Student: A tyrosine on a helix marks one end of this site on the target, a CdiI immunity protein domain-containing protein from Mycolicibacterium.

The target sequence is MSEDSVSYAIQQFFGGNFHQDWDLEAENWQSVIDNYAVGKGPSRLHALAQDIDDLRQMHGEDELKVLMPRRAHAAYNPRPITYKEWLGLVADRLRGHAAAIEGGAAH

The starting 78-residue minibinder is MSPLEKAVEQAEEVLKKGLSADEIAERLADIVIENGVDPFDLYRATYRKGLFALLPSIQRRQDVWEKFMDKVREKESQ

Predicted structure:
Amino acid sequence: MSEDSVSYAIQQFFGGNFHQDWDLEAENWQSVIDNYAVGKGPSRLHALAQDIDDLRQMHGEDELKVLMPRRAHAAYNPRPITYKEWLGLVADRLRGHAAAIEGGAAH
Amino acid sequence: MSPLEKAVEQAEEVLKKGLSADEIAERLADIVIENGVDPFDLYRATYRKGLFALLPSIQRRQDVWEKFMDKVREKESQ
Repeated sequence: MSEDSVSYAIQQFFGGNFHQDWDLEAENWQSVIDNYAVGKGPSRLHALAQDIDDLRQMHGEDELKVLMPRRAHAAYNPRPITYKEWLGLVADRLRGHAAAIEGGAAH
Repeated sequence: MSPLEKAVEQAEEVLKKGLSADEIAERLADIVIENGVDPFDLYRATYRKGLFALLPSIQRRQDVWEKFMDKVREKESQ
């Protein structure tokens, strides 16, 4: 059984949005998430947040240091916080966007 | 010329043509298969050269990337 398997959704998201030149179009990682969320539906944002939560709960920080660049294709280094902490913040921000969309639709 | 360098040249011609996101993605996926390159390598190299800036918006660039990855996975399963 592969312990370092990373879902397709995680690879697509991090590979496309946190590649080595991510900062040409965004000032910070928060802006990357905000740009990503434009035009996305809330169910897609919730699903991605859940995939990220699963990833960070399944692995320790030492494992994440290896798998995030190698398997998730993430070139972003979240120091001084840990990958585990950062992934939690990313998932929270995605859910924040989903909630805002859902609240607007309920209007 | 390396397979990746060749693939990037082909990708540039595709990205210049004003095609739909789906057609761009299809052609980039074909380039990956024909040249035997890693789709992440092609994406990063074309991005590094500023070629994705030819697309008119962040939303269009995201759409192309997502469709491209989906199409590569589909073609690799054939």

How do they meet?

Tutor: Binder helix 4 runs past target Tyr8, Gln12 and Asn35, while helix 3 covers target Gly15, Gly16 and the loop from His19 to Asp21. All structures and binding effects here are computed, with no experimental test. Mutations are always in the binder, and each variant is compared with the reference, the best design so far.

Student: Can Tyr47Ser with Asp70Ile be regarded as beneficial?

Tutor: No, it is predicted to be highly detrimental. Tyr47 rests against target His19 and Asp21 and hydrogen-bonds to Glu25, while Asp70 bonds to target Tyr8 and Gln12. The variant has no reliable placement, perhaps because serine lacks the reach and isoleucine the polarity.

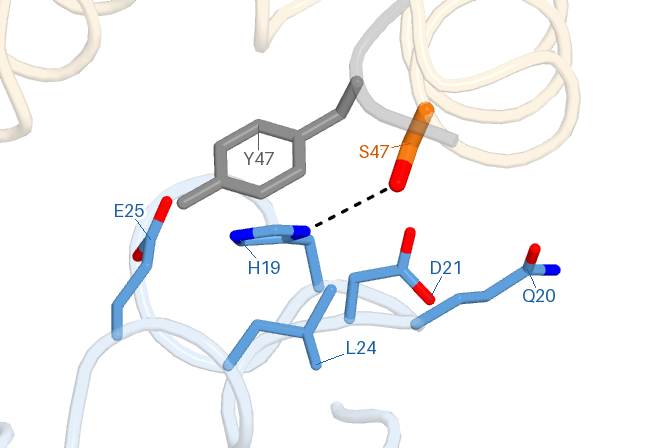
Tyr47Ser is shown near target His19, Asp21 and Glu25, with the old side chain gray, the new one orange and target residues blue. Only one of the repeated predictions is pictured each time, with dashes for its possible hydrogen bonds; the text counts only contacts that most of the models share.

Student: Is binding enhanced by Trp65Val with Asp70Arg?

Tutor: No, predicted binding is greatly diminished. Trp65 covers target Gly15 and Gly16 and hydrogen-bonds to the Gln12 backbone. Glycines leave a surface that suits a broad ring, which valine probably cannot replace. Arginine also reverses the charge beside target Tyr8, and no convincing complex emerges.

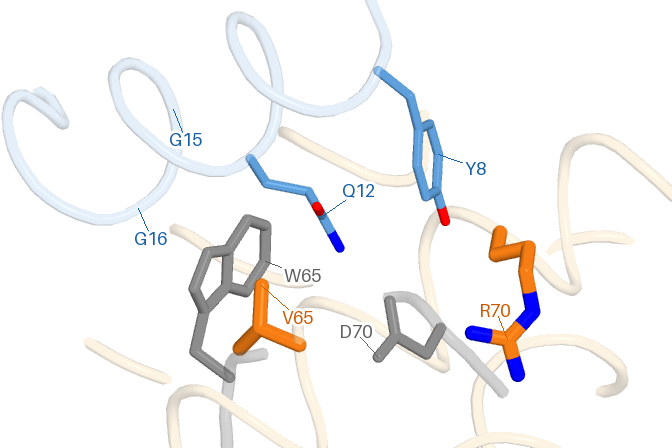
Trp65Val and Asp70Arg appear with target Tyr8, Gln12, Gly15 and Gly16.

Student: Does the Tyr43Leu, Arg44Leu variant bind more tightly?

Tutor: No, far less tightly, by prediction. Tyr43 hydrogen-bonds to the backbone of target Gly16, and binder Arg44 lies against target Gln20. Leucines offer less reach and no polar groups, which may be why the docking becomes uncertain.

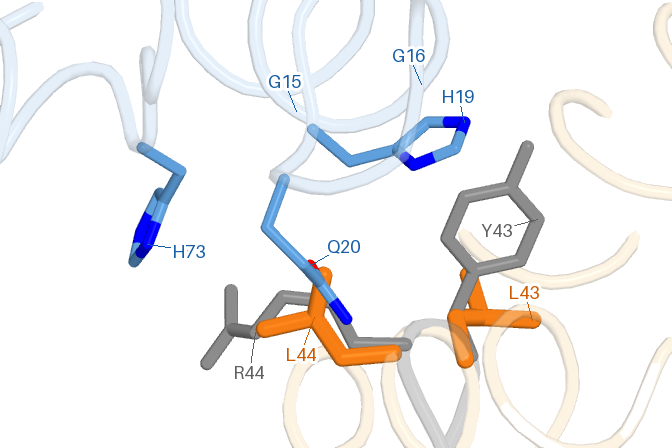
Tyr43Leu and Arg44Leu are overlaid on the earlier pose, near target Gly16, His19 and Gln20.

Student: After Arg44Ser with Arg61Trp, does binding go down?

Tutor: Yes, predicted binding drops sharply. Arg61 forms a salt bridge with target Glu25, which neutral tryptophan cannot make, and serine offers target Gln20 less surface. Without a dependable pose, either explanation is tentative.

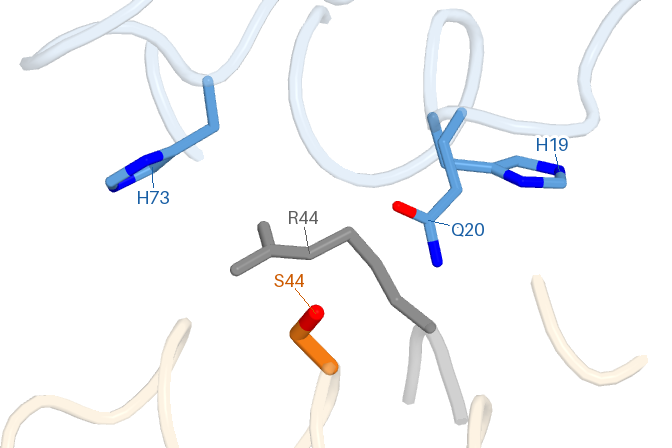
Arg44Ser appears with target His19, Gln20 and His73.

Student: Is the Leu54Pro, Met69Thr variant a tighter or looser binder?

Tutor: Tighter in the predictions, so it becomes the reference. Met69 leans on target Tyr8; threonine keeps the backbone bond there and adds hydrogen bonds to Tyr8 and Gln12. Binder Gln59 gains a bond to the target's Asn35 backbone and Tyr47 packs against target Glu25, though binder Arg44 loses its bond to target Gln20. Threonine's hydroxyl plausibly helps, but Pro54, without lasting target contact, might contribute by stiffening its loop.

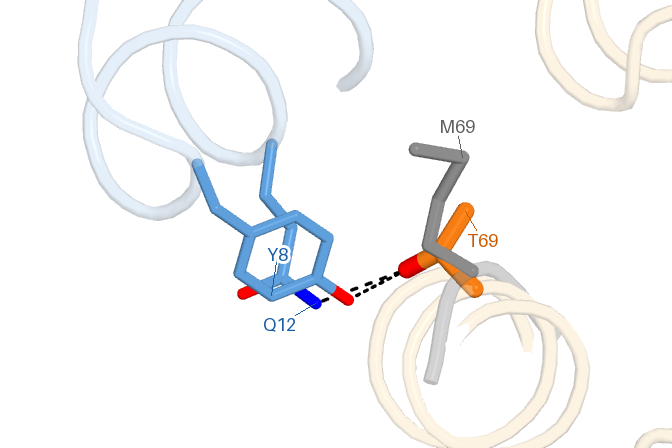
Met69Thr appears with target Tyr8 and Gln12.

Student: Can Arg61Tyr with Thr69Leu be considered beneficial?

Tutor: No, it is modelled as very detrimental. Tyr61 trades the salt bridge with target Glu25 for hydrogen bonds to His19 and the Gly16 backbone. Leu69 touches target Tyr8 and Gln12 but lacks threonine's side-chain bonds. The new contacts apparently cannot repay those losses.

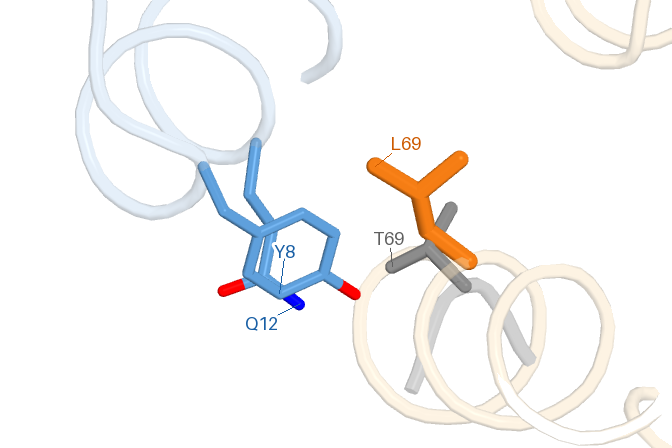
Thr69Leu is drawn beside target Tyr8 and Gln12.

Student: Do Arg44Tyr and Arg73Gln enhance binding?

Tutor: No, computed binding is much diminished. Tyr44 keeps contact with target His19 and bonds to the Gly15 backbone, while Gln73 still meets target Tyr8. However, binder Tyr43 and Trp65 each lose a glycine contact, so the added ring may crowd that patch.

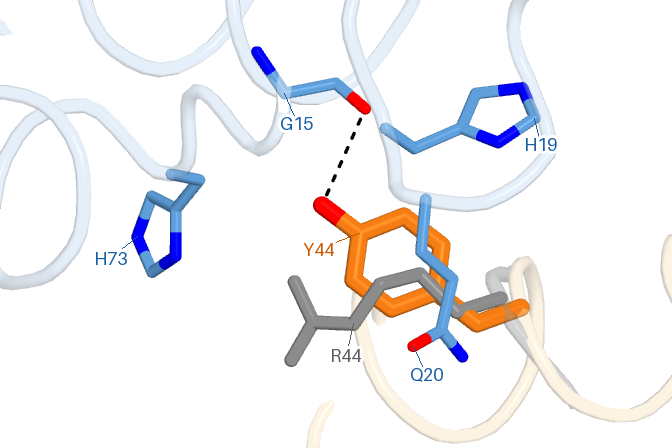
Arg44Tyr appears with target Gly15, His19 and Gln20.

Student: Does the Arg44Asn, Ile58Leu variant bind more tightly?

Tutor: Yes, it is predicted to bind more tightly, and both mutations join the reference. Where arginine touches target His19, Asn44 sits against Gln20 and hydrogen-bonds to its backbone. Leu58 retains isoleucine's contacts with target Glu25 and Asn35. A short amide seems to fit the target loop, although neither mutation is tested alone.

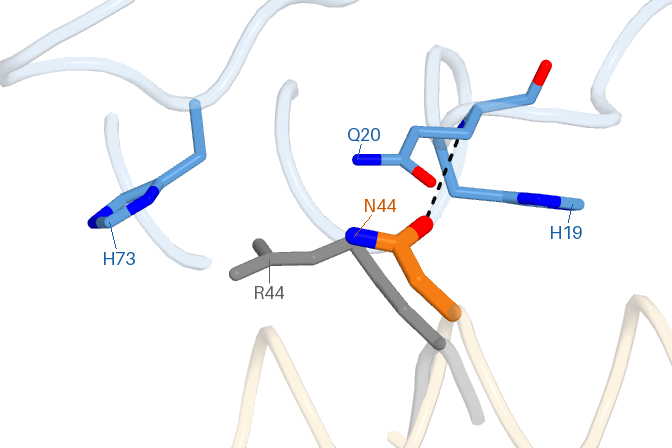
Arg44Asn is drawn beside target His19, Gln20 and His73.

Student: Does binding fall after Phe40Met with Asp70Glu?

Tutor: Yes, modelled binding falls steeply. Met40 keeps phenylalanine's contacts with target Gly15 and His73 but loses Gln11. Glu70 preserves the charge yet loses aspartate's side-chain bonds to target Tyr8 and Gln12, suggesting that one extra carbon misplaces the carboxylate. Binder Asn44 also loses its hydrogen bond.

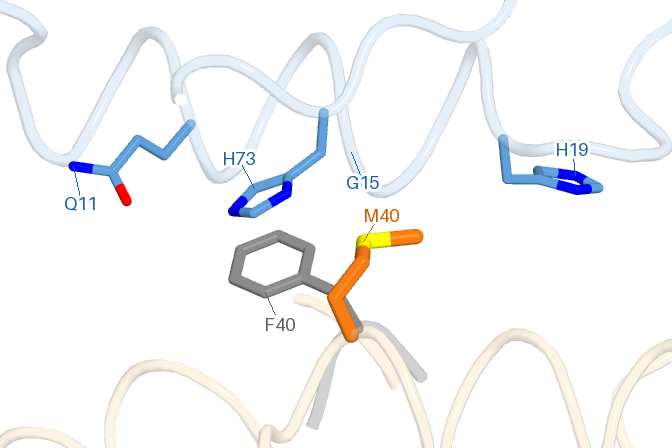
Phe40Met appears with target Gln11, Gly15 and His73.

Student: Is the Lys6Arg, Tyr43Phe variant tighter or looser?

Tutor: Neither; predicted affinity roughly matches the reference, which stays. Position 6, on binder helix 1, makes no persistent target contact. Phe43 keeps target His19 but loses Gly16, whose backbone gains a bond from binder Arg61. The ring may matter more than its hydroxyl.

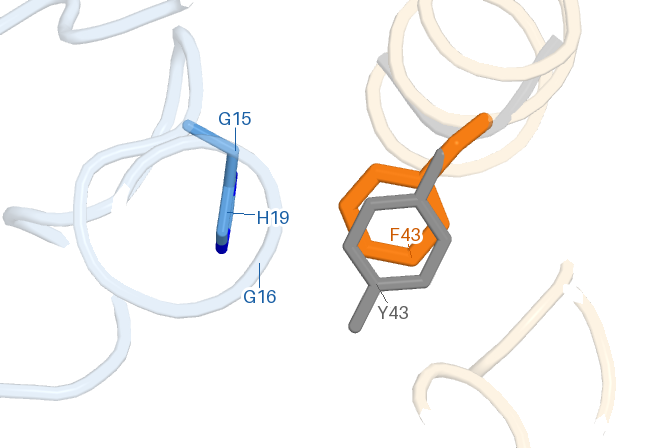
Tyr43Phe appears with target Gly15, Gly16 and His19.

Student: Can Trp65Ser with Glu66Trp be called beneficial?

Tutor: No, it is expected to be severely detrimental. The ring covering the target glycines disappears, as does the acid pairing with the target's Arg44. Tryptophan one position along apparently cannot compensate, and the binder has no trustworthy placement.

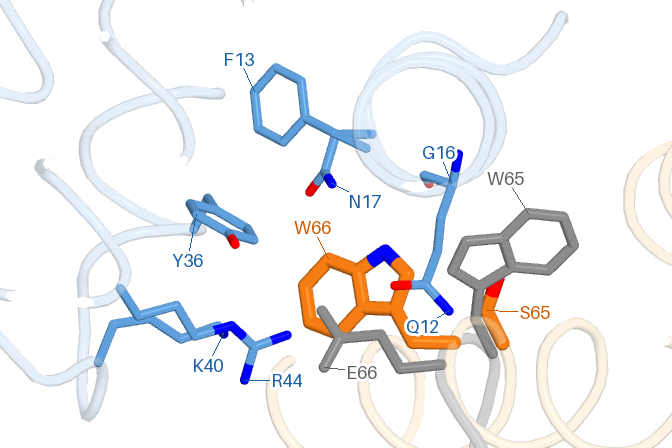
Trp65Ser and Glu66Trp are overlaid on the earlier pose, near target Gln12, Gly16, Lys40 and Arg44.

Student: Is binding enhanced by Phe40Ile with Arg61Glu?

Tutor: No, predicted binding is drastically diminished. Branched isoleucine may fit poorly where Phe40 spans target Gln11, Gly15 and His73, and Glu61 would put like charges together at target Glu25. Both are inferences, since the bound arrangement is unresolved.

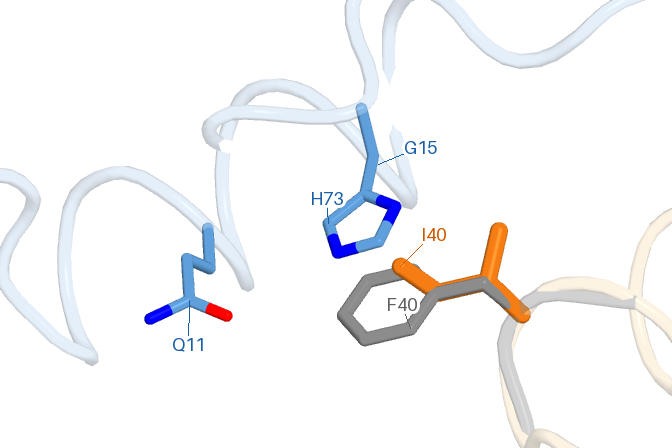
Phe40Ile is overlaid on the earlier pose, near target Gln11, Gly15 and His73.

Student: Does the Tyr47Phe, Glu66Ile variant bind more tightly?

Tutor: No, much less tightly in the model. Phe47 adds contacts with target Asp21 and Leu24 but loses the hydrogen bond to Glu25. Ile66 still meets target Gln12 but forfeits the salt bridge to target Arg44. Extra packing seems a poor substitute for these polar links.

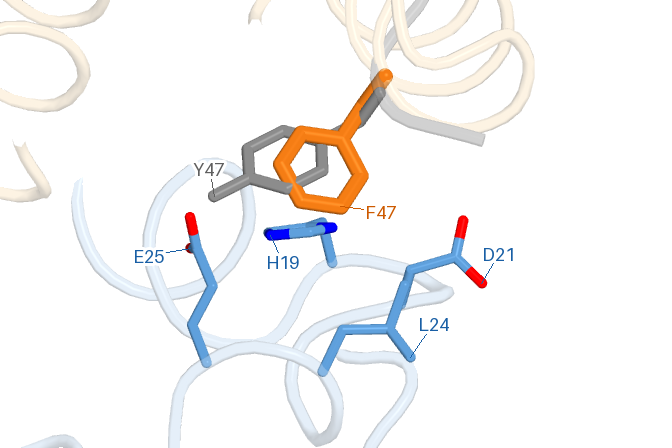
Tyr47Phe appears with target His19, Asp21, Leu24 and Glu25.

Student: After Gln59Ala with Arg73Lys, does binding go down?

Tutor: No, predicted binding stays about level, and the reference is unchanged. Lysine lies against target Tyr8 as arginine does. Alanine gives up glutamine's bond to the target's Asn35 backbone and its contact with Val38, so these appear dispensable.

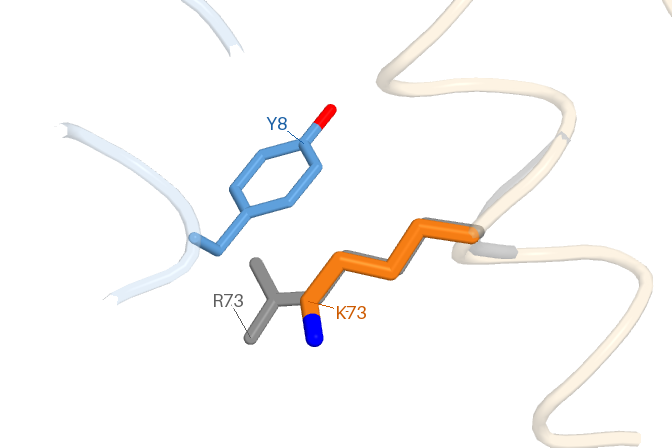
Arg73Lys is drawn beside target Tyr8.

Student: Is the Gln62Asn, Thr69Met variant tighter or looser?

Tutor: Looser, by prediction. Either residue at position 62 only grazes the target. Restoring methionine removes threonine's side-chain bonds to target Tyr8 and Gln12, which supports a role for the hydroxyl without isolating it.

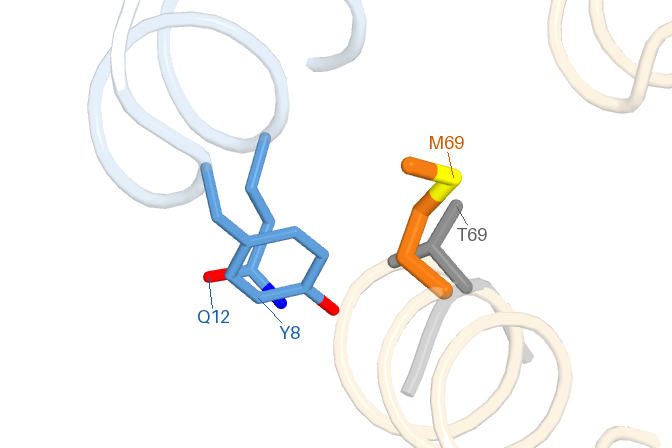
Thr69Met appears with target Tyr8 and Gln12.

Student: Can Asn44Gln with Glu66Ser be regarded as beneficial?

Tutor: No, it is computed to be strongly detrimental. Glutamine may overshoot asparagine's bond to the target's Gln20 backbone, and serine cannot replace the salt bridge to target Arg44. No clear pose emerges to distinguish these possibilities.

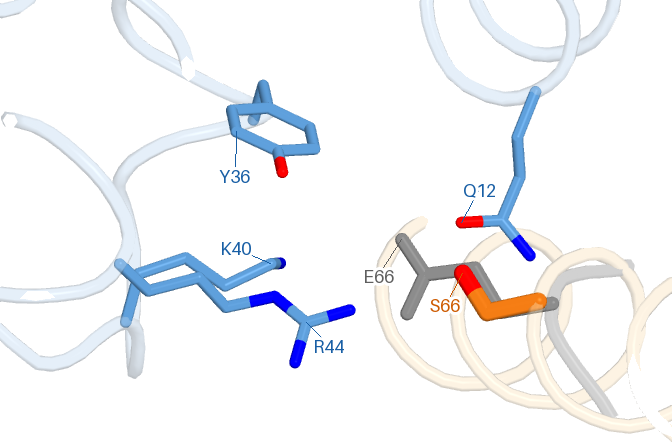
Glu66Ser appears with target Gln12, Tyr36, Lys40 and Arg44.

Student: Which design comes out best overall?

Tutor: The one carrying Arg44Asn, Leu54Pro, Ile58Leu and Met69Thr. It is predicted to bind better than the start, with a confidently modelled interface.

Its sequence is MSPLEKAVEQAEEVLKKGLSADEIAERLADIVIENGVDPFDLYNATYRKGLFAPLPSLQRRQDVWEKFTDKVREKESQ

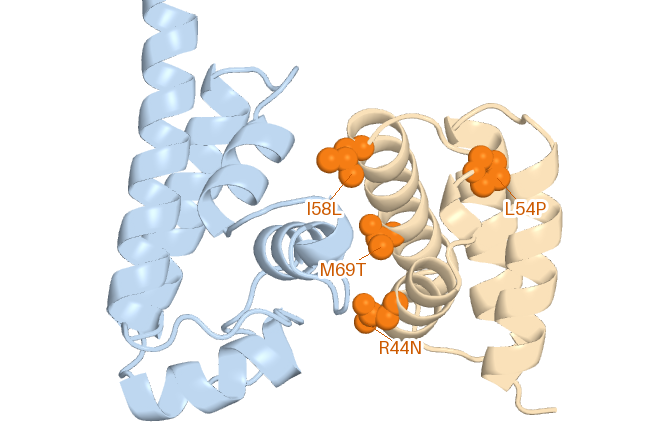
The final complex shows the target in pale blue and the binder in pale orange, with side chains that differ from the start as orange spheres.

Student: What does this target want from a binder?

Tutor: The predictions favor aromatic rings around the target's Gly15, Gly16 and His19: binder Phe40, Trp65, and tyrosine or phenylalanine at 43. They also favor short polar side chains, with Thr69 and Asp70 bonding to target Tyr8 and Gln12, and Asn44 to the target's Gln20 backbone. Charges are matched, with binder Arg48 facing target Asp21, Glu66 facing target Arg44, and Arg61 joining the Tyr47 hydroxyl at target Glu25.

Binder positions 6, 59 and 73 tolerate the replacements tried. Because the mutations come in pairs, individual preferences remain inferences, but the predictions argue against shrinking the rings, lengthening the short polar residues, or exchanging salt bridges and hydrogen bonds for hydrophobic bulk.